# Substitutions in a Minibinder for Pyridoxal Kinase

The target was pyridoxal kinase from Lactobacillaceae.

Target sequence: MQSNVLISQDLSCAGQVSLGCALPLLGALNLAPTVLPTALLSTHTGGFGENTYLDLSKEMVSILQHWKTLSLKFSAIYLGYLGEKPLDVLQENLADVSTTETMLLIDPVMGDHGRLYRGFDQEYVEKMRCLISKADIATPNYTEAKLLLGEPLTTSPVATDDAFETAEKVQRRFNLRNIVLTGIDSGNGLISIVGCEQDGGTWMVSRSKQPGNYFGTGDLFASVLFSSLLYEKDLRSAGTIAMDFVSEAIVKTKEPHDPRFGADYGAAIPQLLKKLEIV

Starting binder sequence: MSEELLAELQEKAAELRARIRRLAAEENPDKEEIRDLRAILGVIYQMIYLAEESQKPGFDPEDFRRVWEALKEQLAAAIAKAERRARRKR

Computed backbone of the complex, before any changes:
């Protein structure tokens, strides 16, 4: 498979999130991604205390300008976690590295568990609303969907009809071709994703909720969803493959384990290669 | 668990998807009817997952029994709600 894939998010040096898992994953799947780092952090922001942070938005502008002079265009782009300044840079410059056929997947990383992440505010949410309207596929979790809609946040179990309605409302409000709403916990031992497709198709995929809270599971999900679509799986199949990958990564994580370093997703790669028919 | 049950659940899900698509395409969709059907559809999708697991080697019914019984109750309740609404619309 020829490399013309771009991934853009932060590089957290410790913790296996963002580029720290997306780059090795796509590499293992033979996608040879081009990388646009948005910030350099000593660790991700969950549970390590005060981490260092170097915003790379100025360098991002220089990198994108150079790629523009080379007429470098990507057939697929995955955007993960974005600080405010990197978001502005991509909002202004993404068209220069895209074509009308570019598949744009945006994971609107800004909150979870009924809360906006530290460092983000309603002004950031408004900027994300503008950016996400460009996506071919968006992957908000339930909290992020509510933030996008400006609706009250909750940690209560999510009824299945509410999950479908929420996904459809986000799709309609932002004119999204496709949405995969993640993190649907119904309080019955199952966790689900909900898809609403461009043609009006809707579906749900459910799996047993695995015990434990590991950082980076959303990034693993988005990375595998993105990769599965590049291997020509339909959206429901790609979502299923991504859910199964995350589940297997958690199940195969050996104790004792520090969840801040994420699940042992490397152990799940052999089965992923089989499901994608690479091996 | 039977291959017949899984096939029935899959067929019911397909029927519900088609019905929801038709209702949503109307010029003035009945949002409450669609919501009722989506509640049923969601439970059926969760039952499909458990039915699929029941056909794998090494399946242990006790691992899923509590969830399955809860899903059956949820399905019955969702259907009853949809039927009550349908009667009131007449």

All structures and outcomes here came from computation, and none was measured in an assay.

(1) The first variant combined Phe64 to Trp with Leu71 to Lys, both in the binder's third helix; predicted binding was diminished relative to the starting design. Neither design could be placed on the target with confidence, so the decline could not be traced to a contact or to either substitution alone. The starting design remained the baseline, the design from which the next variant was made.

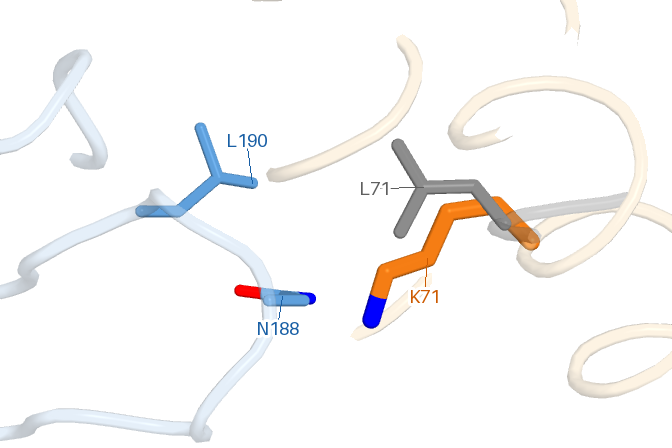
Binder Leu71 to Lys with target Asn188 and Leu190, showing the old side chain in gray, the new one in orange and target residues in blue. These views use one predicted model apiece and draw its polar contacts as dashes; the text goes by what most predictions agree on, which may be fewer bonds.

(2) The Arg38 to Ile variant was expected to bind less tightly than the baseline. A long, positively charged side chain in the second helix had given way to a branched hydrophobic one. The charge may have been useful, but neither design had a reliable binding geometry to confirm this. Arg38 was kept.

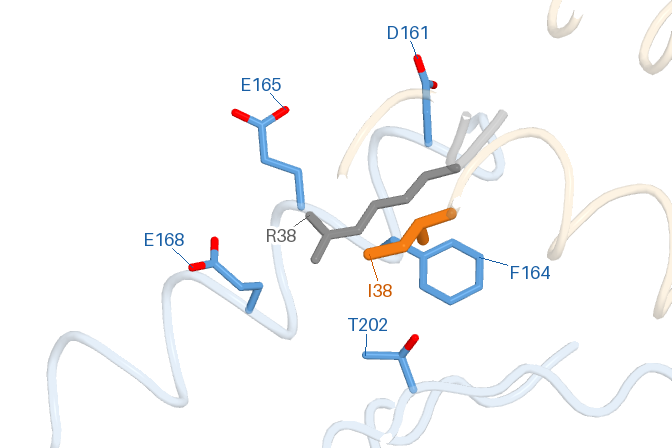
Binder Arg38 to Ile with target Asp161, Phe164, Glu165, Glu168 and Thr202.

(3) Bearing the Ala39 to Ser substitution, the binder was predicted to bind with about the same strength. Adding a hydroxyl group to this small side chain in the second helix left the binder's placement as uncertain as before, and the substitution was not adopted.

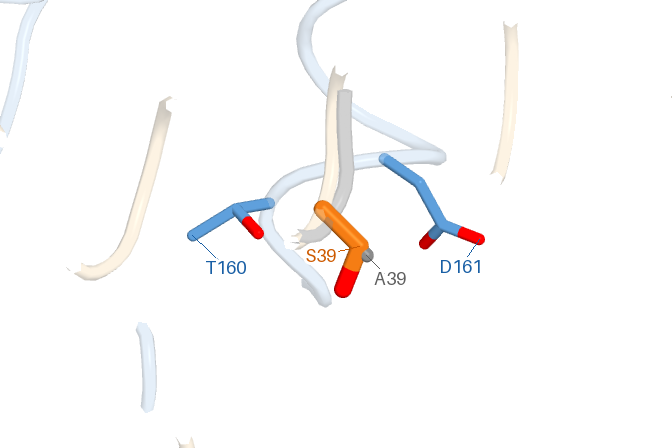
Binder Ala39 to Ser with target Thr160 and Asp161.

(4) Against the target, the Gln46 to Leu variant performed worse than the baseline in the prediction. Leucine lacks glutamine's hydrogen-bonding amide, which might have mattered at this position in the second helix, although both modelled complexes were too uncertain to show it. Gln46 stayed.

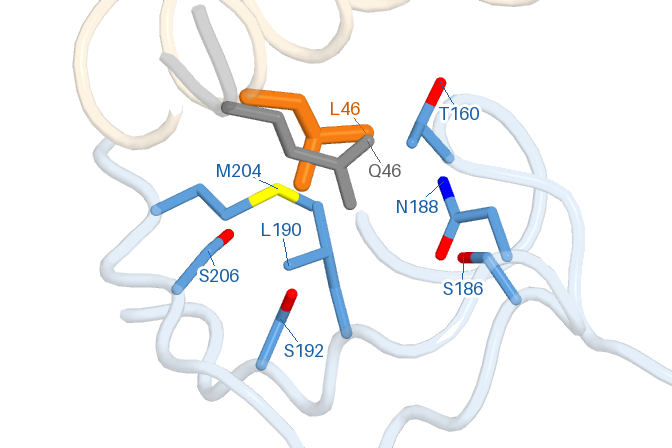
Binder Gln46 to Leu with target residues including Ser186, Asn188, Leu190 and Ser192.

(5) Next came Phe64 to Gln, in the third helix. It helped predicted binding, and the binder now took up a defined position on the target. Gln64 itself made no consistent contact with the target, so the benefit of replacing the aromatic ring with a polar amide was presumably indirect. This variant became the baseline.

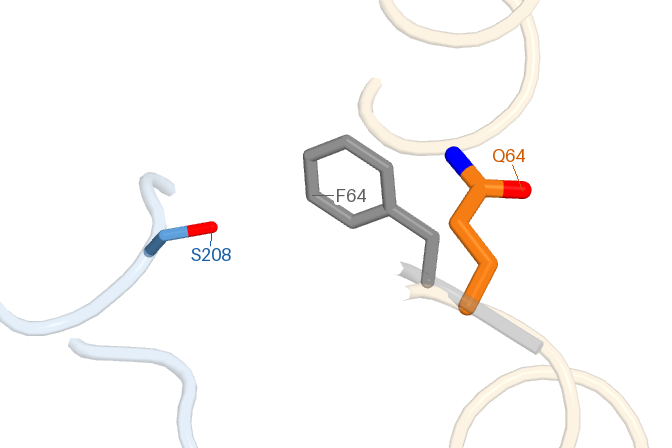
Binder Phe64 to Gln with target Ser208.

(6) The complex formed by the binder bearing Leu5 to Glu and Arg35 to Lys was predicted to be tighter than the baseline complex. Position 5, in the first helix, had no lasting target contact in either form. In the second helix, Arg35 had rested against target Asp161 and formed a salt bridge with target Glu165, whereas Lys35 kept only the Asp161 contact. Elsewhere, binder Arg21 gained a salt bridge to target Asp199, and binder Lys31 no longer lay near the like charge of target Arg172. These electrostatic changes may have outweighed the lost bridge, but neither substitution could be credited alone. Both were carried forward.

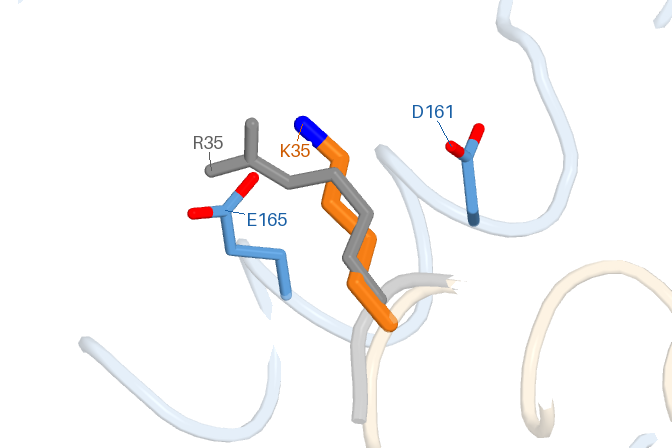
Binder Arg35 to Lys with target Asp161 and Glu165.

(7) Ser54 to Gly was paired with Val67 to Arg; computed binding was greatly diminished. Position 54, in the second helix, made no regular target contact before or after. In the third helix, Val67 had only grazed target Asn188, while Arg67 formed a hydrogen bond to the backbone of target Gly189. These contacts did not explain the loss. Glycine may have destabilized its helix, or the large, charged arginine may have fitted poorly. Both were discarded.

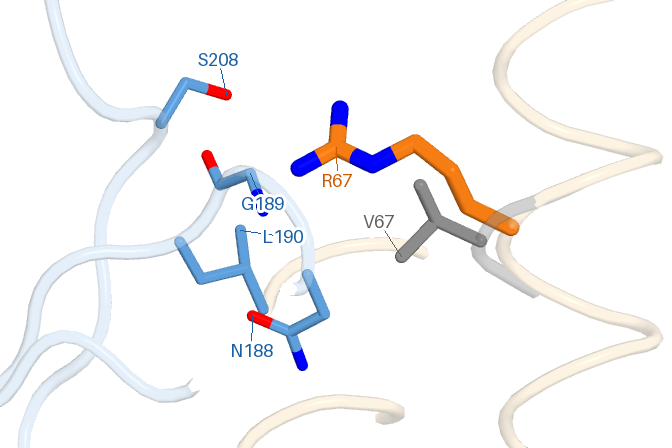
Binder Val67 to Arg with target Asn188, Gly189, Leu190 and Ser208.

(8) The Tyr49 to Asp variant was expected to bind more tightly than the baseline. From the second helix, tyrosine had lain across target Leu190, Ser206, Arg207 and Ser208, hydrogen bonding to both the backbone and side chain of Ser208. The shorter aspartate sat against Ser206 and hydrogen bonded to its backbone. Along the same helix, the backbone of binder Ala39 gained a hydrogen bond to target Thr160, binder Tyr45 met target Phe164, and binder Gln46 bonded to target Ser186. Removing the bulky ring plausibly let the whole helix seat better, at the price of some local contacts. Asp49 joined the baseline.

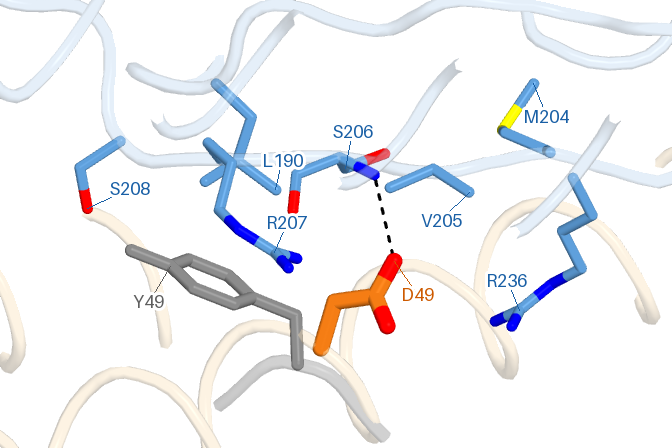
Binder Tyr49 to Asp with target Leu190, Met204 through Ser208, and Arg236.

(9) Bearing the Asp49 to Asn substitution, the binder was predicted to bind less strongly. Asparagine preserved the contacts with target Ser206, but binder Gln46 lost its hydrogen bond to target Ser186, and binder Ala70 parted from target Asn188. Because the two side chains are nearly the same size, the result suggested that the negative charge was useful, perhaps through attraction to nearby target Arg207 or Arg236. Asp49 was retained.

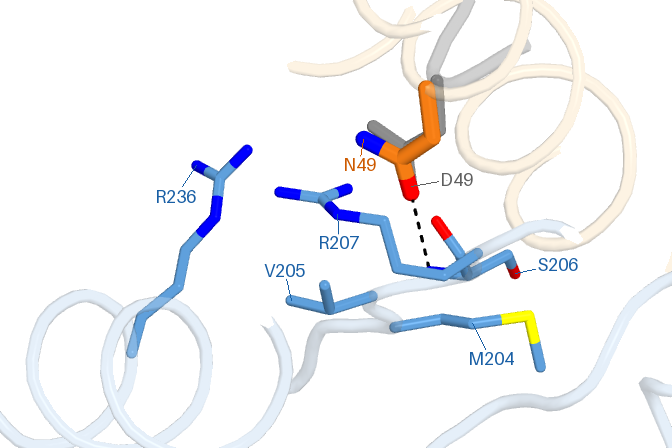
Binder Asp49 to Asn with target Met204 through Arg207, and Arg236.

(10) The Phe59 to Tyr variant performed on par with the baseline in the prediction. Phenylalanine, in a binder loop, had only brushed target Ser208, and tyrosine made no persistent contact. The added hydroxyl seemed to matter little at this peripheral site, and the baseline was unchanged.

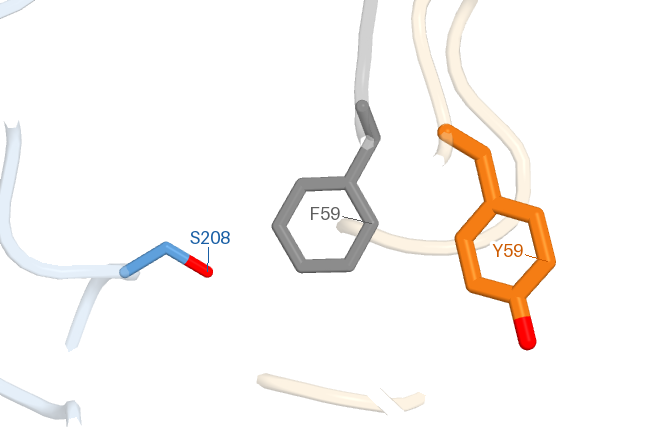
Binder Phe59 to Tyr with target Ser208.

(11) Lys35 to Tyr and Gln46 to Ile were then made together in the second helix. They hurt predicted binding severely. Lys35 had lain against target Asp161, while Gln46 had hydrogen bonded to target Ser186, Asn188 and Ser192 and nestled against Leu190 and Met204. The variant could no longer be positioned reliably. Isoleucine's inability to make those hydrogen bonds was a plausible cause, but the lost positive charge at position 35 could also have contributed. Neither substitution was kept.

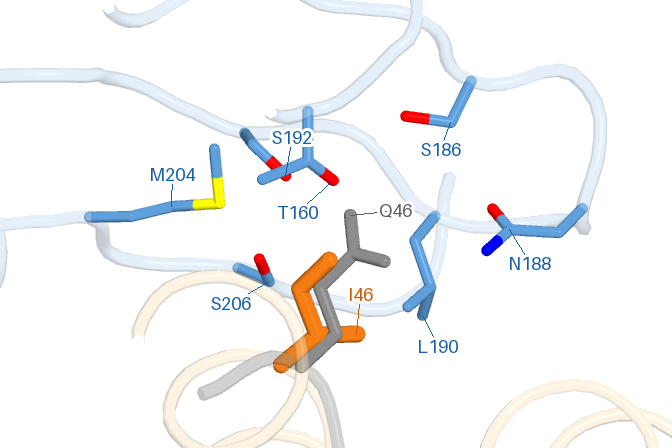
Binder Gln46 to Ile with target residues including Ser186, Asn188, Ser192 and Met204.

(12) The complex formed by the binder bearing Lys35 to Leu was predicted to be looser than the baseline complex. Leucine leaned on target Glu165 instead of Asp161. The hydrogen bond from binder Gln46 to target Ser186 disappeared, as did the contact between binder Ala70 and target Asn188. A hydrophobic side chain probably complemented this acidic stretch of the target less well than a positive one, and Lys35 remained.

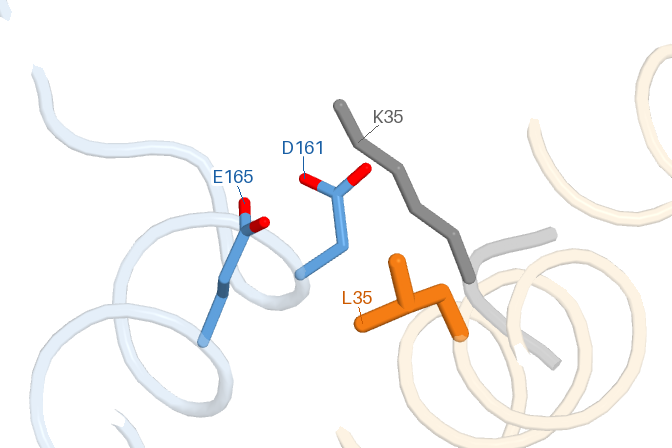
Binder Lys35 to Leu with target Asp161 and Glu165.

(13) Another variant carried Asp49 to His; modelled binding was sharply diminished. Histidine contacted target Val205 and Ser206 but lacked aspartate's hydrogen bond to the Ser206 backbone. Binder Ala39 lost its bond to target Thr160, and binder Gln46 lost its hold on target Ser192 and Met204. A new salt bridge between binder Lys56 and target Asp244 did not compensate. As with tyrosine, a ring here appeared to disturb the seating of the second helix, and the baseline kept Asp49.

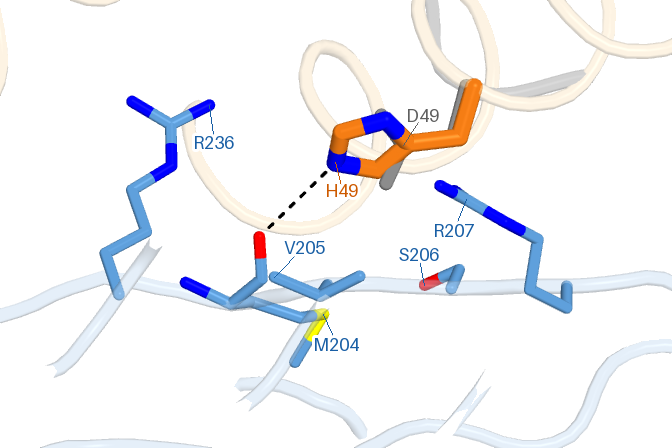
Binder Asp49 to His with target Met204 through Arg207, and Arg236.

(14) The Ala39 to Gly variant was expected to bind far more tightly than the baseline. Glycine kept the backbone hydrogen bond to target Thr160 and gave up alanine's contact with target Asp161, while binder Lys35 gained contact with target Glu165. The improvement came despite the loss of the bond from binder Gln46 to target Ser186, and despite binder Glu32 and Asp36 approaching the like charges of target Glu165 and Asp161, respectively. Glycine usually costs helix stability, but removing the methyl group may have allowed a closer approach, which serine would not have offered. This variant became the baseline.

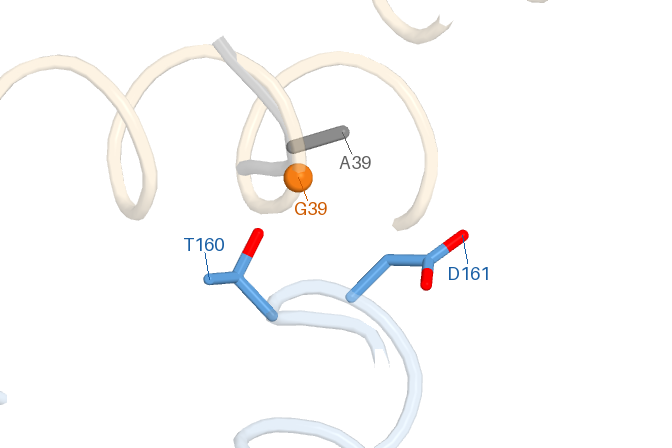
Binder Ala39 to Gly with target Thr160 and Asp161.

(15) Bearing the Leu71 to Tyr substitution, the binder was predicted to bind much less strongly. Leucine had made a hydrophobic contact from the third helix to target Leu190, whereas tyrosine only skimmed Leu190 and Asn188. Binder Asp49 gained a salt bridge to target Arg207, and the like-charge pairings of binder Glu32 and Asp36 were relieved, but binder Lys35 lost its packing with target Glu165. The larger ring may have pushed the binder out of its close fit. Leu71 was kept.

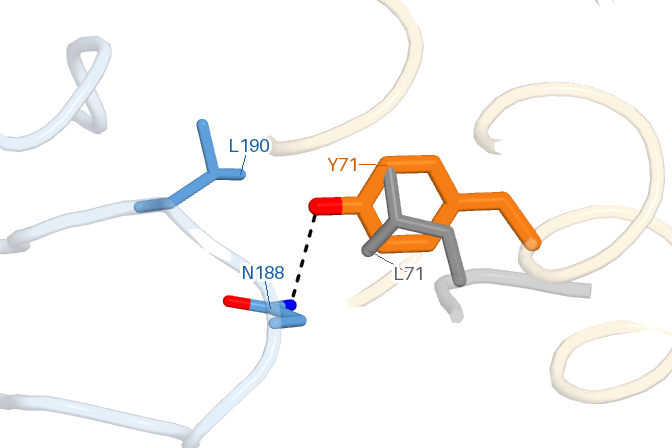
Binder Leu71 to Tyr with target Asn188 and Leu190.

(16) Against the target, the Gln46 to Ala variant was computed to perform far worse than the baseline. Glutamine had hydrogen bonded to target Asn188 and Ser192 while lying against Leu190 and Met204. Alanine made only faint contact with target Leu190 and Ser206, and neighboring binder Tyr45 came away from target Phe164. Truncation apparently removed a central polar anchor along with its packing, and the variant was set aside.

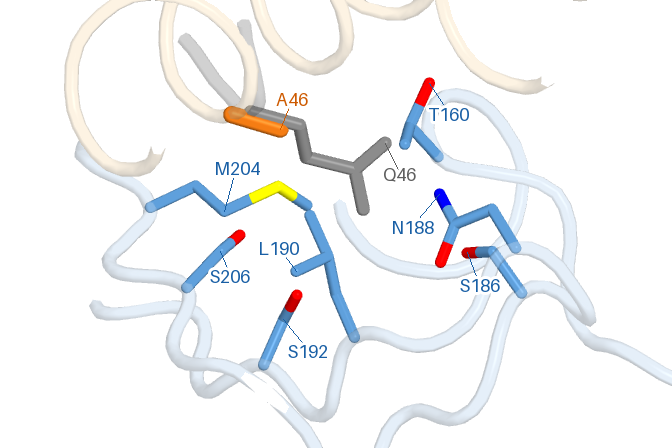
Binder Gln46 to Ala with target residues including Asn188, Leu190, Ser192, Met204 and Ser206.

(17) Next came Gln46 to Asn. It hurt predicted binding greatly, leaving no dependable placement on the target. Asparagine retains the amide but is one methylene group shorter, so it may have been unable to reach target Asn188 and Ser192 as glutamine had. Together with the other substitutions here, this suggested that both length and polarity mattered. Gln46 was retained.

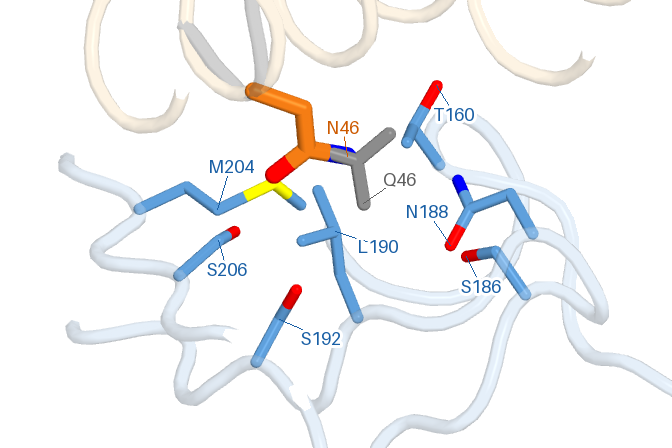
Binder Gln46 to Asn, superimposed on the baseline's pose, with target residues including Asn188, Leu190, Ser192 and Met204.

The best design overall was variant 14, which carried Leu5 to Glu, Arg35 to Lys, Ala39 to Gly, Tyr49 to Asp and Phe64 to Gln. It was predicted to bind far better than the starting design, with a confidently modelled interface.

Final binder sequence: MSEEELAELQEKAAELRARIRRLAAEENPDKEEIKDLRGILGVIYQMIDLAEESQKPGFDPEDQRRVWEALKEQLAAAIAKAERRARRKR

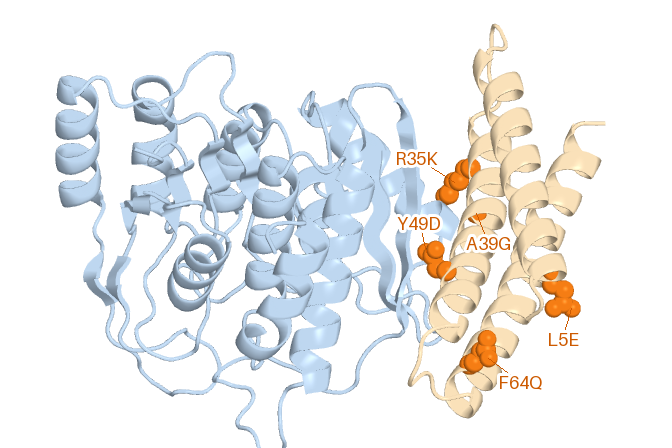
The whole final complex, with the target in pale blue, the binder in pale orange and the side chains that differ from the start as orange spheres.

The predictions favored a binder whose second helix lay close against the target. This called for glycine at binder position 39, beside target Thr160; glutamine at 46, reaching target Asn188 and Ser192; and a short, acidic aspartate at 49, against target Ser206. Positive side chains suited the target's acidic helix. In the final model, binder Lys35 formed salt bridges with target Asp162 and Glu165, and binder Arg38 with target Glu168. From the third helix, the aliphatic Val67 and Leu71 covered target Leu190. Binder Tyr45, Glu53, Gln74 and Lys81 also made contacts but were never varied, while Gln64 was favored without any direct one.

The predictions disfavored rings at binder position 49, shorter or nonpolar side chains at 46, hydrophobic replacements at 35 and 38, and tyrosine at 71. They appeared to reward a close overall fit more than any single added hydrogen bond or salt bridge.